# Editing a minibinder against a DUF4325 protein

The target is a DUF4325 domain-containing protein from Photobacterium galatheae: MICFNEPIEITKKFNGLSTREGGAEARKYLLNCLNTENNIIIDLGNINLSPSFADECIGRLVEAIGLDQFRARVKLVNVSVSSRTLLKLVIYQRAKLTS

The starting minibinder has 81 residues: MSAREIKEELAKKYGGKIVGNLVIIKGITYKTADEILKYMESLGYMVIFEIEEDYDAFAFYNKKKDEVIYLRIKFVDEDDN

The two are predicted to dock like this:
Amino acid sequence: MICFNEPIEITKKFNGLSTREGGAEARKYLLNCLNTENNIIIDLGNINLSPSFADECIGRLVEAIGLDQFRARVKLVNVSVSSRTLLKLVIYQRAKLTS
Amino acid sequence: MSAREIKEELAKKYGGKIVGNLVIIKGITYKTADEILKYMESLGYMVIFEIEEDYDAFAFYNKKKDEVIYLRIKFVDEDDN
Repeated sequence: MICFNEPIEITKKFNGLSTREGGAEARKYLLNCLNTENNIIIDLGNINLSPSFADECIGRLVEAIGLDQFRARVKLVNVSVSSRTLLKLVIYQRAKLTS
Repeated sequence: MSAREIKEELAKKYGGKIVGNLVIIKGITYKTADEILKYMESLGYMVIFEIEEDYDAFAFYNKKKDEVIYLRIKFVDEDDN
């Protein structure tokens, strides 16, 4: 079942979109959302994510909850072409570390 | 347009195959894929990026119709050069 919850506009909520620190802050927010919601939708704003932000926010989220939980509970929308490639890289690198 | 008509249009235009709610397209570029994504948005579909290792996968969800269409793309613009 696809959740009707309002997408989390991560690019509007956090100022540090190019840094590991900003990515870690965003990740902590998302983890808290996952504590209260079965599913979340993350809106990435169609911007090109830096590798540092993508890894700290999404890559380490996958590491924290595992790939199966991530696939089941997290949906990504408004993902730019460059971010699609980057996200696959950081997600699968972290998934390998947790397997 | 219905989900069936959309799937048939995509399969016909881009040489794809339909497997239930999934359309499989091979042999297109990233630019053509983005045209498909924009087209689906214009029809009222949310474009969800699904994480797959070896291909690009998308779910298109129309909240008003409560309909989903899945797209799987295998690209060909990679060269050995």

The target's site combines a strand carrying L76 and V77, a loop through V79, and a helix presenting hydrophobic V81, I91 and Y92 alongside positively charged R84 and K88. All structures here, and all verdicts on binding, are computed rather than measured.

Every edit is in the binder, and each mutant is compared with the parent, the best design so far.

## 1. Y30->I + E52->K + F75->M

Binder Y30 rests on target V81, E52 forms a salt bridge with target R71, and F75 has no lasting contact. Do these edits hurt or help?

They hurt predicted binding. I30 keeps target V81, M75 reaches target V81 and R84, and K52 trades the bridge for a backbone hydrogen bond to target K88. Packing increases nearby, so the contacts don't clearly explain the loss.

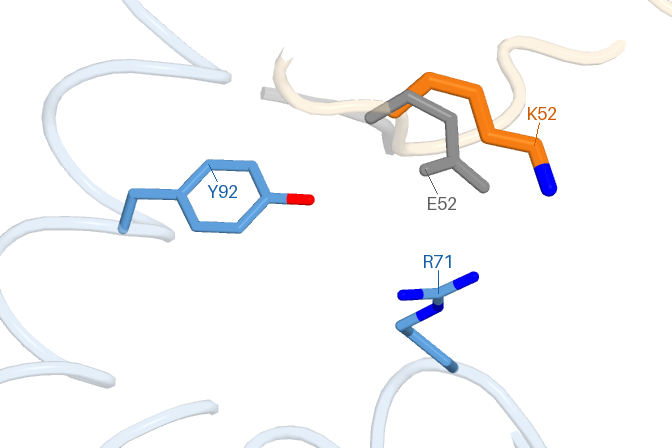
Binder edit E52->K is shown with the old side chain gray, the new one orange, and target R71 and Y92 blue. Here and below, any dashes link polar atoms that lie close in one sampled model; the text goes by what most predictions agree on, which may be fewer bonds.

## 2. F49->Y + E52->S + E53->D

Binder F49 lies against target L76, V79, R84 and K88, while E52 and E53 meet target R71 and Y92, respectively. Does this mutant bind more tightly than the parent?

No, it is predicted to bind less tightly. Y49 loses target K88, S52 swaps its salt bridge for a backbone bond to that lysine, and D53 keeps target Y92. Tyrosine's hydroxyl may suit this partly greasy spot poorly, though its effect isn't isolated.

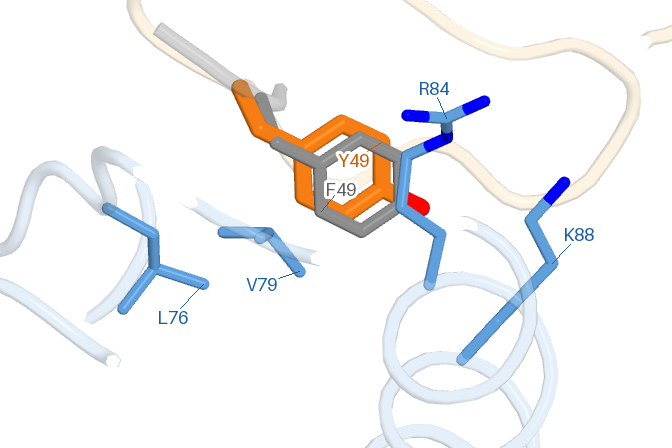
Binder edit F49->Y is shown with target L76, V79, R84 and K88.

## 3. I48->Y + I51->Y + D56->W

Binder I48 touches target K75, I51 nestles among target L76, I91 and Y92, and D56 forms salt bridges with target R84 and K88. Could these edits cost some grip?

Yes, the predicted grip loosens greatly, and no reliable complex emerges. Tryptophan cannot replace aspartate's charge, and the bulky rings may crowd the interface.

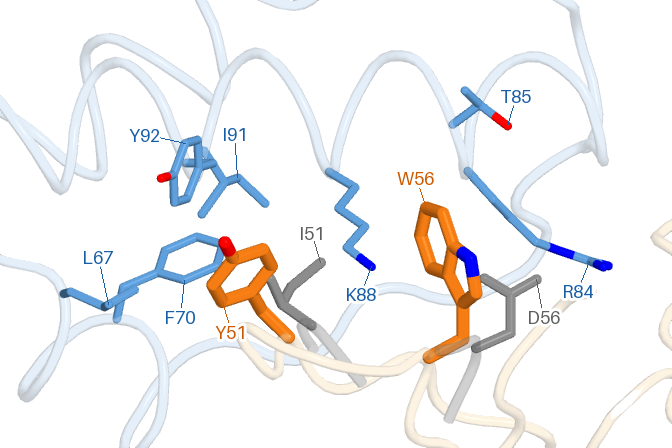
Binder edits I51->Y + D56->W appear beside target R84, K88, I91 and Y92.

## 4. Y30->Q + V47->A + I51->M

Binder Y30 covers target V81, V47 grazes the target's strand, and loop residue I51 meets target L76, I91 and Y92. Is there any binding penalty?

Yes, a penalty is predicted. Q30 and A47 keep similar contacts. M51 leaves target L76 but gains target K88 and backbone bonds, while binder D34 loses its bridge to target R84. Flexible methionine may fit less snugly than branched isoleucine, but any of the edits could contribute.

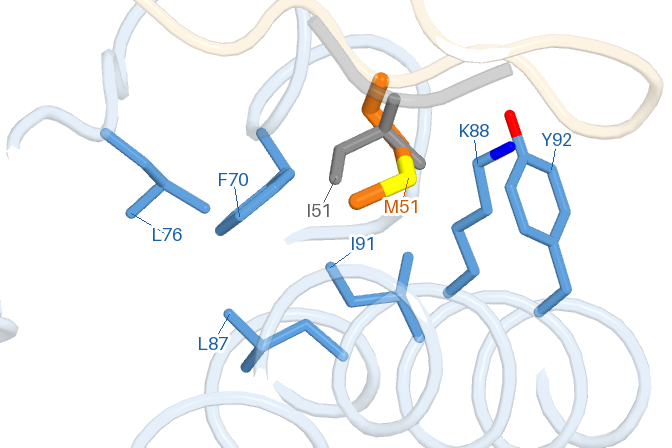
Binder edit I51->M is drawn with target L76, K88, I91 and Y92.

## 5. Y30->W + D34->A + D56->K

Binder Y30 touches target V81, D34 pairs with target R84, and D56 with target R84 and K88. If we make these edits, do we lose affinity?

Yes, predicted affinity falls steeply, and the binder's placement becomes uncertain. Removing both acids and putting lysine beside the target's basic helix probably turns attraction into repulsion.

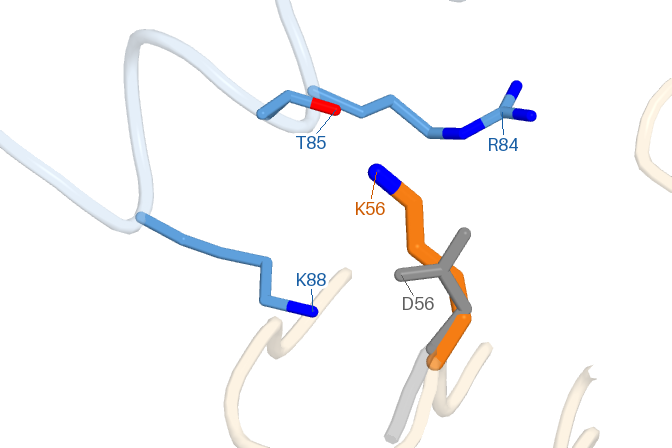
Binder edit D56->K is laid onto the parent's pose beside target R84, T85 and K88.

## 6. Y30->Q + D34->F + M46->N

On the binder's second helix, Y30 meets target V81 and D34 meets target R84; strand residue M46 leans on target V77. Do these edits hurt or help?

They hurt predicted binding badly, leaving no trustworthy arrangement to inspect. Polar amides may cover the target's valines poorly, and phenylalanine may be too large at binder position 34.

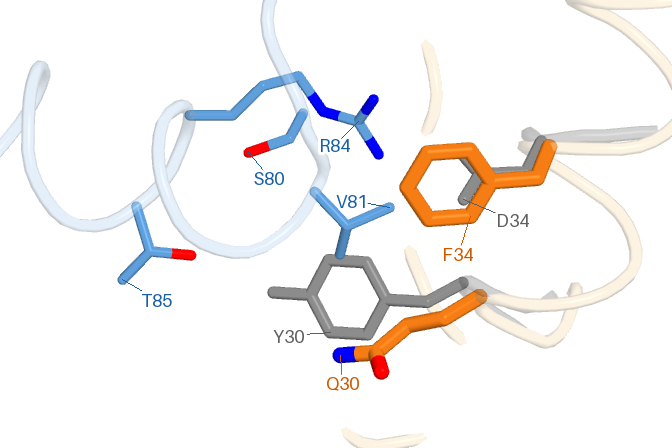
Binder edits Y30->Q + D34->F are overlaid on the parent's pose near target V81 and R84.

## 7. F49->R + I51->F + K63->E

Binder F49 and I51 share target L76, with F49 also against target R84 and K88. Binder K63 has no stable partner. Does this mutant bind more tightly?

No, far less tightly in the prediction, which finds no dependable binding mode. Arginine probably fares badly among positive neighbours whose hydrocarbon stems suited a phenyl ring.

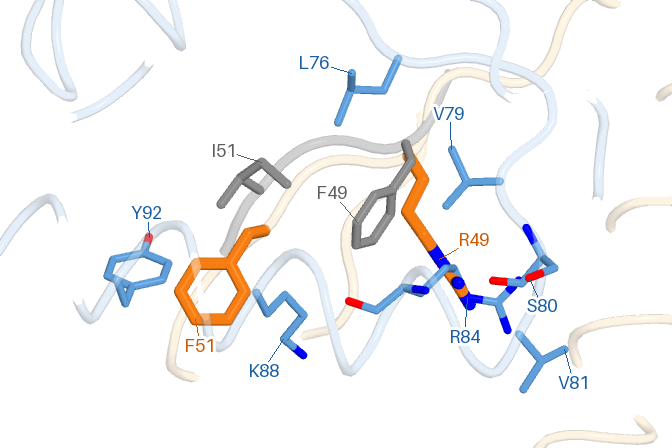
Binder edits F49->R + I51->F are placed on the parent's pose with target L76, R84, K88 and Y92.

## 8. G27->N + E52->D + E53->D

In the binder's loops, G27 makes no regular contact, E52 pairs with target R71, and E53 lies against target Y92. Could these edits weaken the grip?

Yes, the modelled grip loosens sharply, and the binder cannot be placed reliably. Charge is unchanged, so shorter reach or altered loop shape, including the loss of glycine's flexibility, may be responsible.

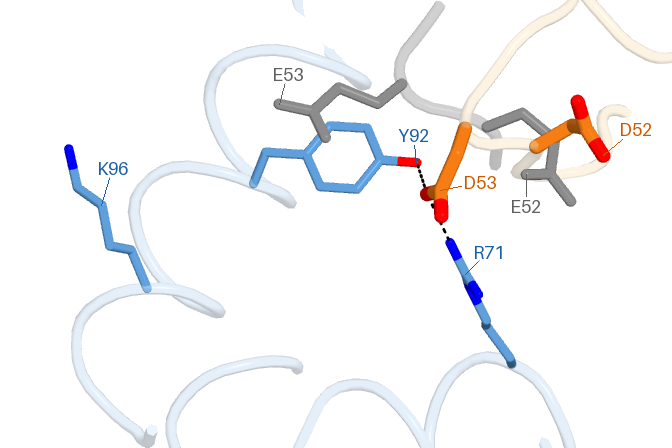
Binder edits E52->D + E53->D appear with target R71, Y92 and K96.

## 9. I48->V + E53->D + D56->G

Binder I48 touches target K75, E53 touches target Y92, and D56 bridges target R84 and K88. Is there any penalty for shrinking them?

Yes, a large predicted penalty, with no convincing complex. Glycine cannot form salt bridges and may also loosen the binder's strand, though the other edits could share the blame.

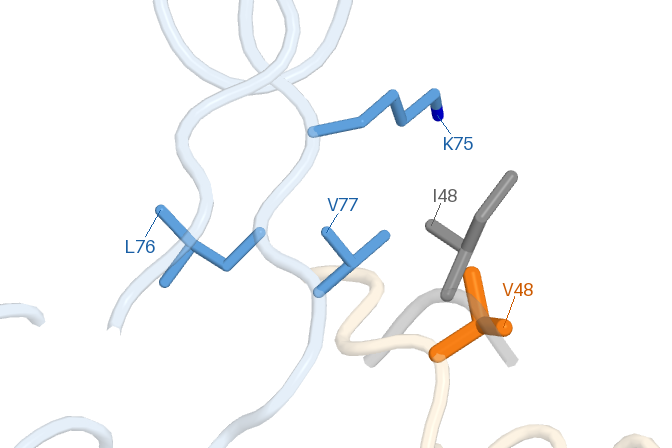
Binder edit I48->V is shown beside target K75, L76 and V77.

## 10. Y30->I + D34->E + A57->L

The parent is still the starting design, with Y30 on target V81, D34 paired with target R84, and A57 lacking a steady partner. If we make these edits, do we lose affinity?

No, we gain predicted affinity, and this mutant becomes the parent. Binder I30, A33, E34 and L37 gather around target V81, and binder V47 forms a backbone hydrogen bond with target N78. This closer fit may outweigh the contacts that positions 34 and 58 lose with target R84. L57 still makes no lasting contact, and no edit earns sole credit.

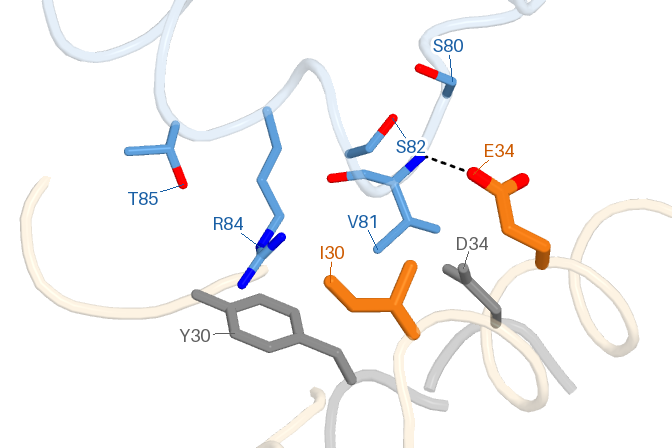
Binder edits Y30->I + D34->E are drawn with target S80, V81 and R84.

## 11. E34->Q + E53->Q + D56->N

Binder E34 touches target V81, E53 touches target Y92, and D56 pairs with target R84 and K88. Does turning these acids into amides hurt or help?

It hurts predicted binding severely, leaving the pose unresolved. Amides preserve size while removing negative charge, which suggests that attraction to this basic surface matters.

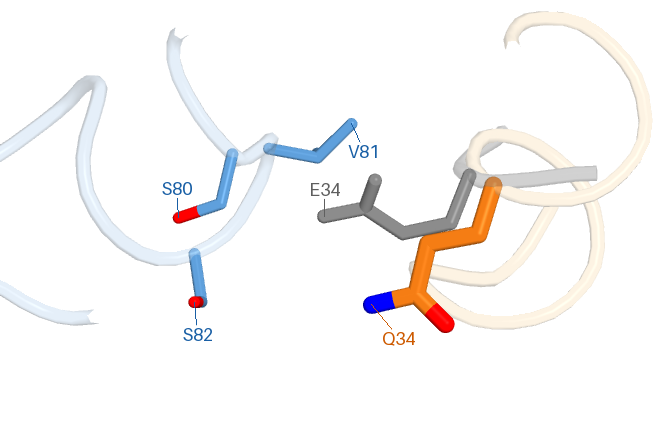
Binder edit E34->Q is laid onto the parent's pose near target S80, V81 and S82.

## 12. F58->Y + K74->S + V76->E

Binder strand residue F58 only brushes target V79 and V81, and binder K74 and V76 have no persistent contacts. Does this mutant bind more tightly?

Yes, it is predicted to, and it becomes the parent. The hydroxyl of Y58 hydrogen-bonds to the backbone of target V79, a plausible source of the gain. S74 and E76 make no steady contact, but the added net negative charge could also help.

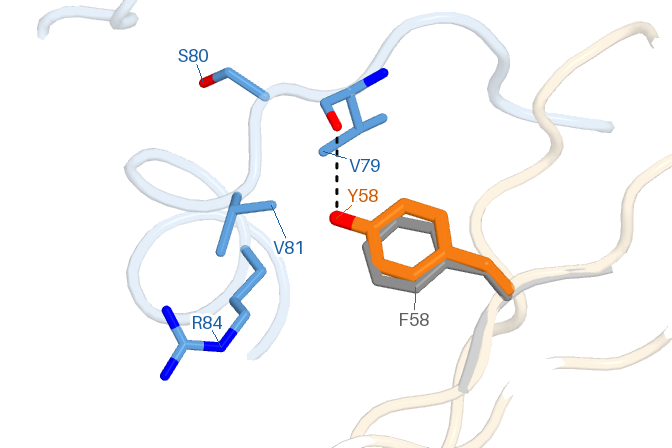
Binder edit F58->Y appears with target V79, S80, V81 and R84.

## 13. I30->K + E35->K + L57->D

Binder I30 sits on target V81, while E35 and L57 have no regular target partner. Could these edits cost some grip?

Yes, the computed grip loosens drastically, with no credible pose. Lysines may be unwelcome near the basic helix, and aspartate, a poor strand former, may destabilize the binder's fold.

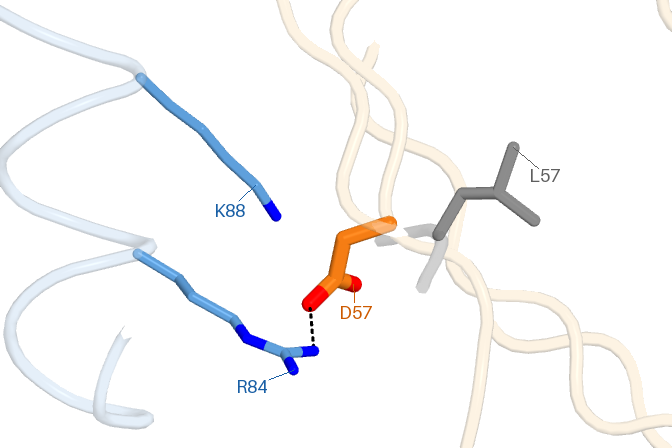
Binder edit L57->D is shown with target R84 and K88.

## 14. F49->A + I51->Y + E52->R

Binder F49 lies among target L76, V79, R84 and K88, I51 touches target I91 and Y92, and E52 now has a backbone bond to target K88. Is there any binding penalty?

Yes, a heavy one is predicted, and the complex is poorly defined. Alanine probably leaves a hollow where the ring sat, while tyrosine may overfill position 51.

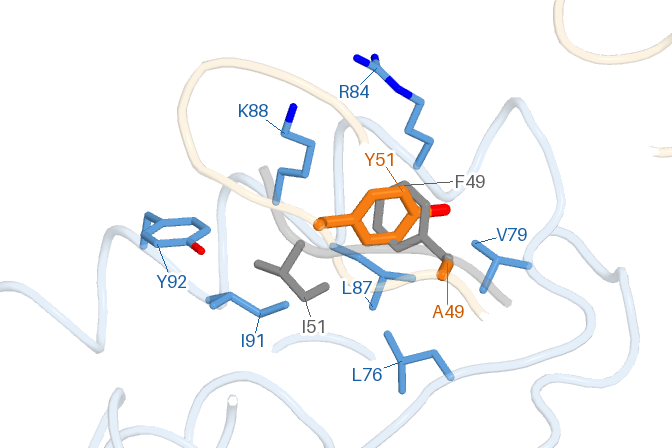
Binder edits F49->A + I51->Y are drawn with target L76, V79, I91 and Y92.

## 15. E52->R + F75->L + E78->F

Binder E52 has its backbone bond to target K88, F75 now touches target V81 and R84, and E78 forms a salt bridge with that arginine. If we make these edits, do we lose affinity?

No, predicted affinity is roughly kept, and the parent stays. R52 approaches like-charged target R71, L75 retains only target R84, F78 loses the bridge, and binder I51 loses a backbone bond. A new salt bridge from binder E53 to target K96 may compensate.

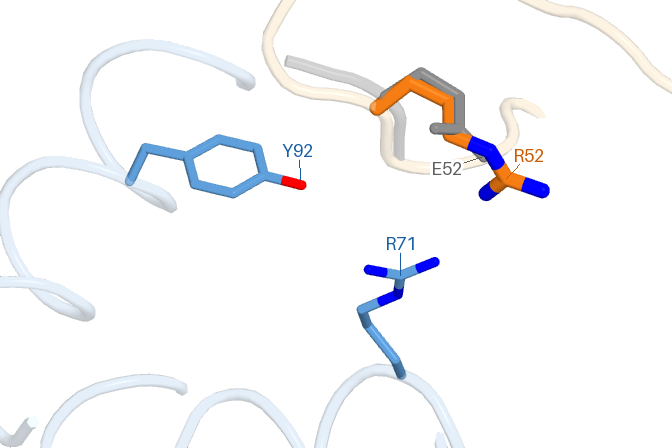
Binder edit E52->R appears beside target R71 and Y92.

## 16. K7->R + E52->K + F75->M

Binder K7, in the first helix, has no steady contact; E52 bonds to target K88, and F75 meets target V81 and R84. Do these edits hurt or help?

They help predicted binding and are kept. R7 gains no contact, K52 retains the backbone bond despite nearby target R71, and M75 rests on target R84. These contacts don't explain the gain. E52->K and F75->M also appeared in the unsuccessful first mutant, so the surrounding sequence seems to matter.

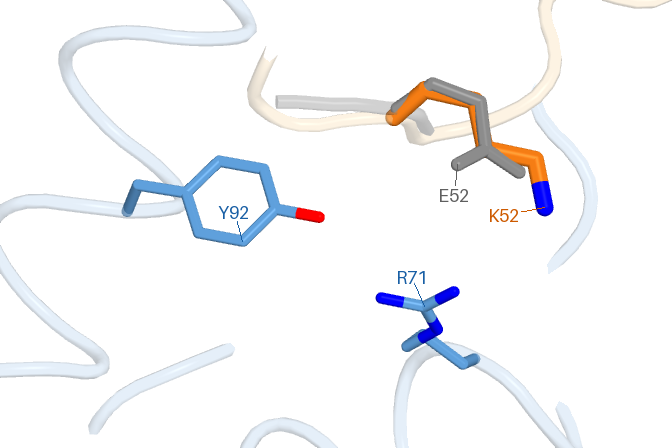
Binder edit E52->K appears beside target R71 and Y92.

## What this target wants

Mutant 16 is the best design, with predicted binding far better than the start. It combines the edits of mutants 10, 12 and 16: MSAREIREELAKKYGGKIVGNLVIIKGITIKTAEEILKYMESLGYMVIFEIKEDYDLYAFYNKKKDEVIYLRISMEDEDDN

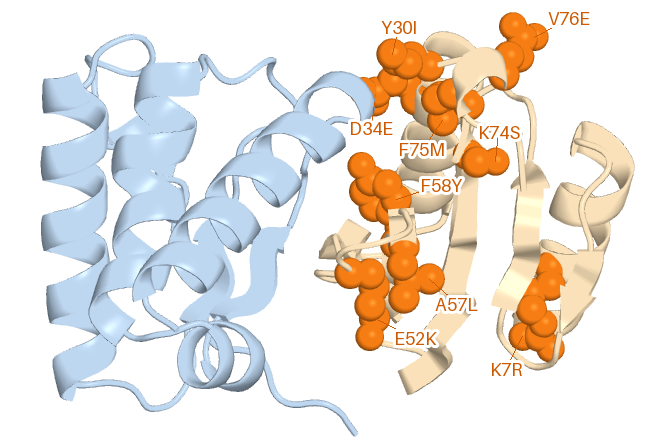
The final complex shows the target in pale blue and the binder in pale orange, with side chains that differ from the start as orange spheres.

The predictions favor a binder strand paired with the target's backbone, V47 to target N78 and F49 to target L76. They favor keeping phenylalanine at binder position 49 and isoleucine at 51, the latter against target I91 and Y92. Every mutant changing either fares worse, though always alongside other edits.

They also favor nonpolar packing around target V81, supplied by binder I30, A33, L37 and the stem of E34, and a tyrosine at 58 to reach the backbone of target V79. Binder M46, I48 and Y61 extend the hydrophobic contact over target V77, F4 and I2.

Acids suit the basic helix: binder D56 pairs with target R84 and K88, and binder E78 with target R84. Position 52 is more forgiving and can take a positive side chain in some backgrounds, perhaps because its hydrogen bond involves the backbone. The predictions argue against replacing D56, neutralizing several acids together, or putting charged residues at hydrophobic binder positions 30, 49 and 57.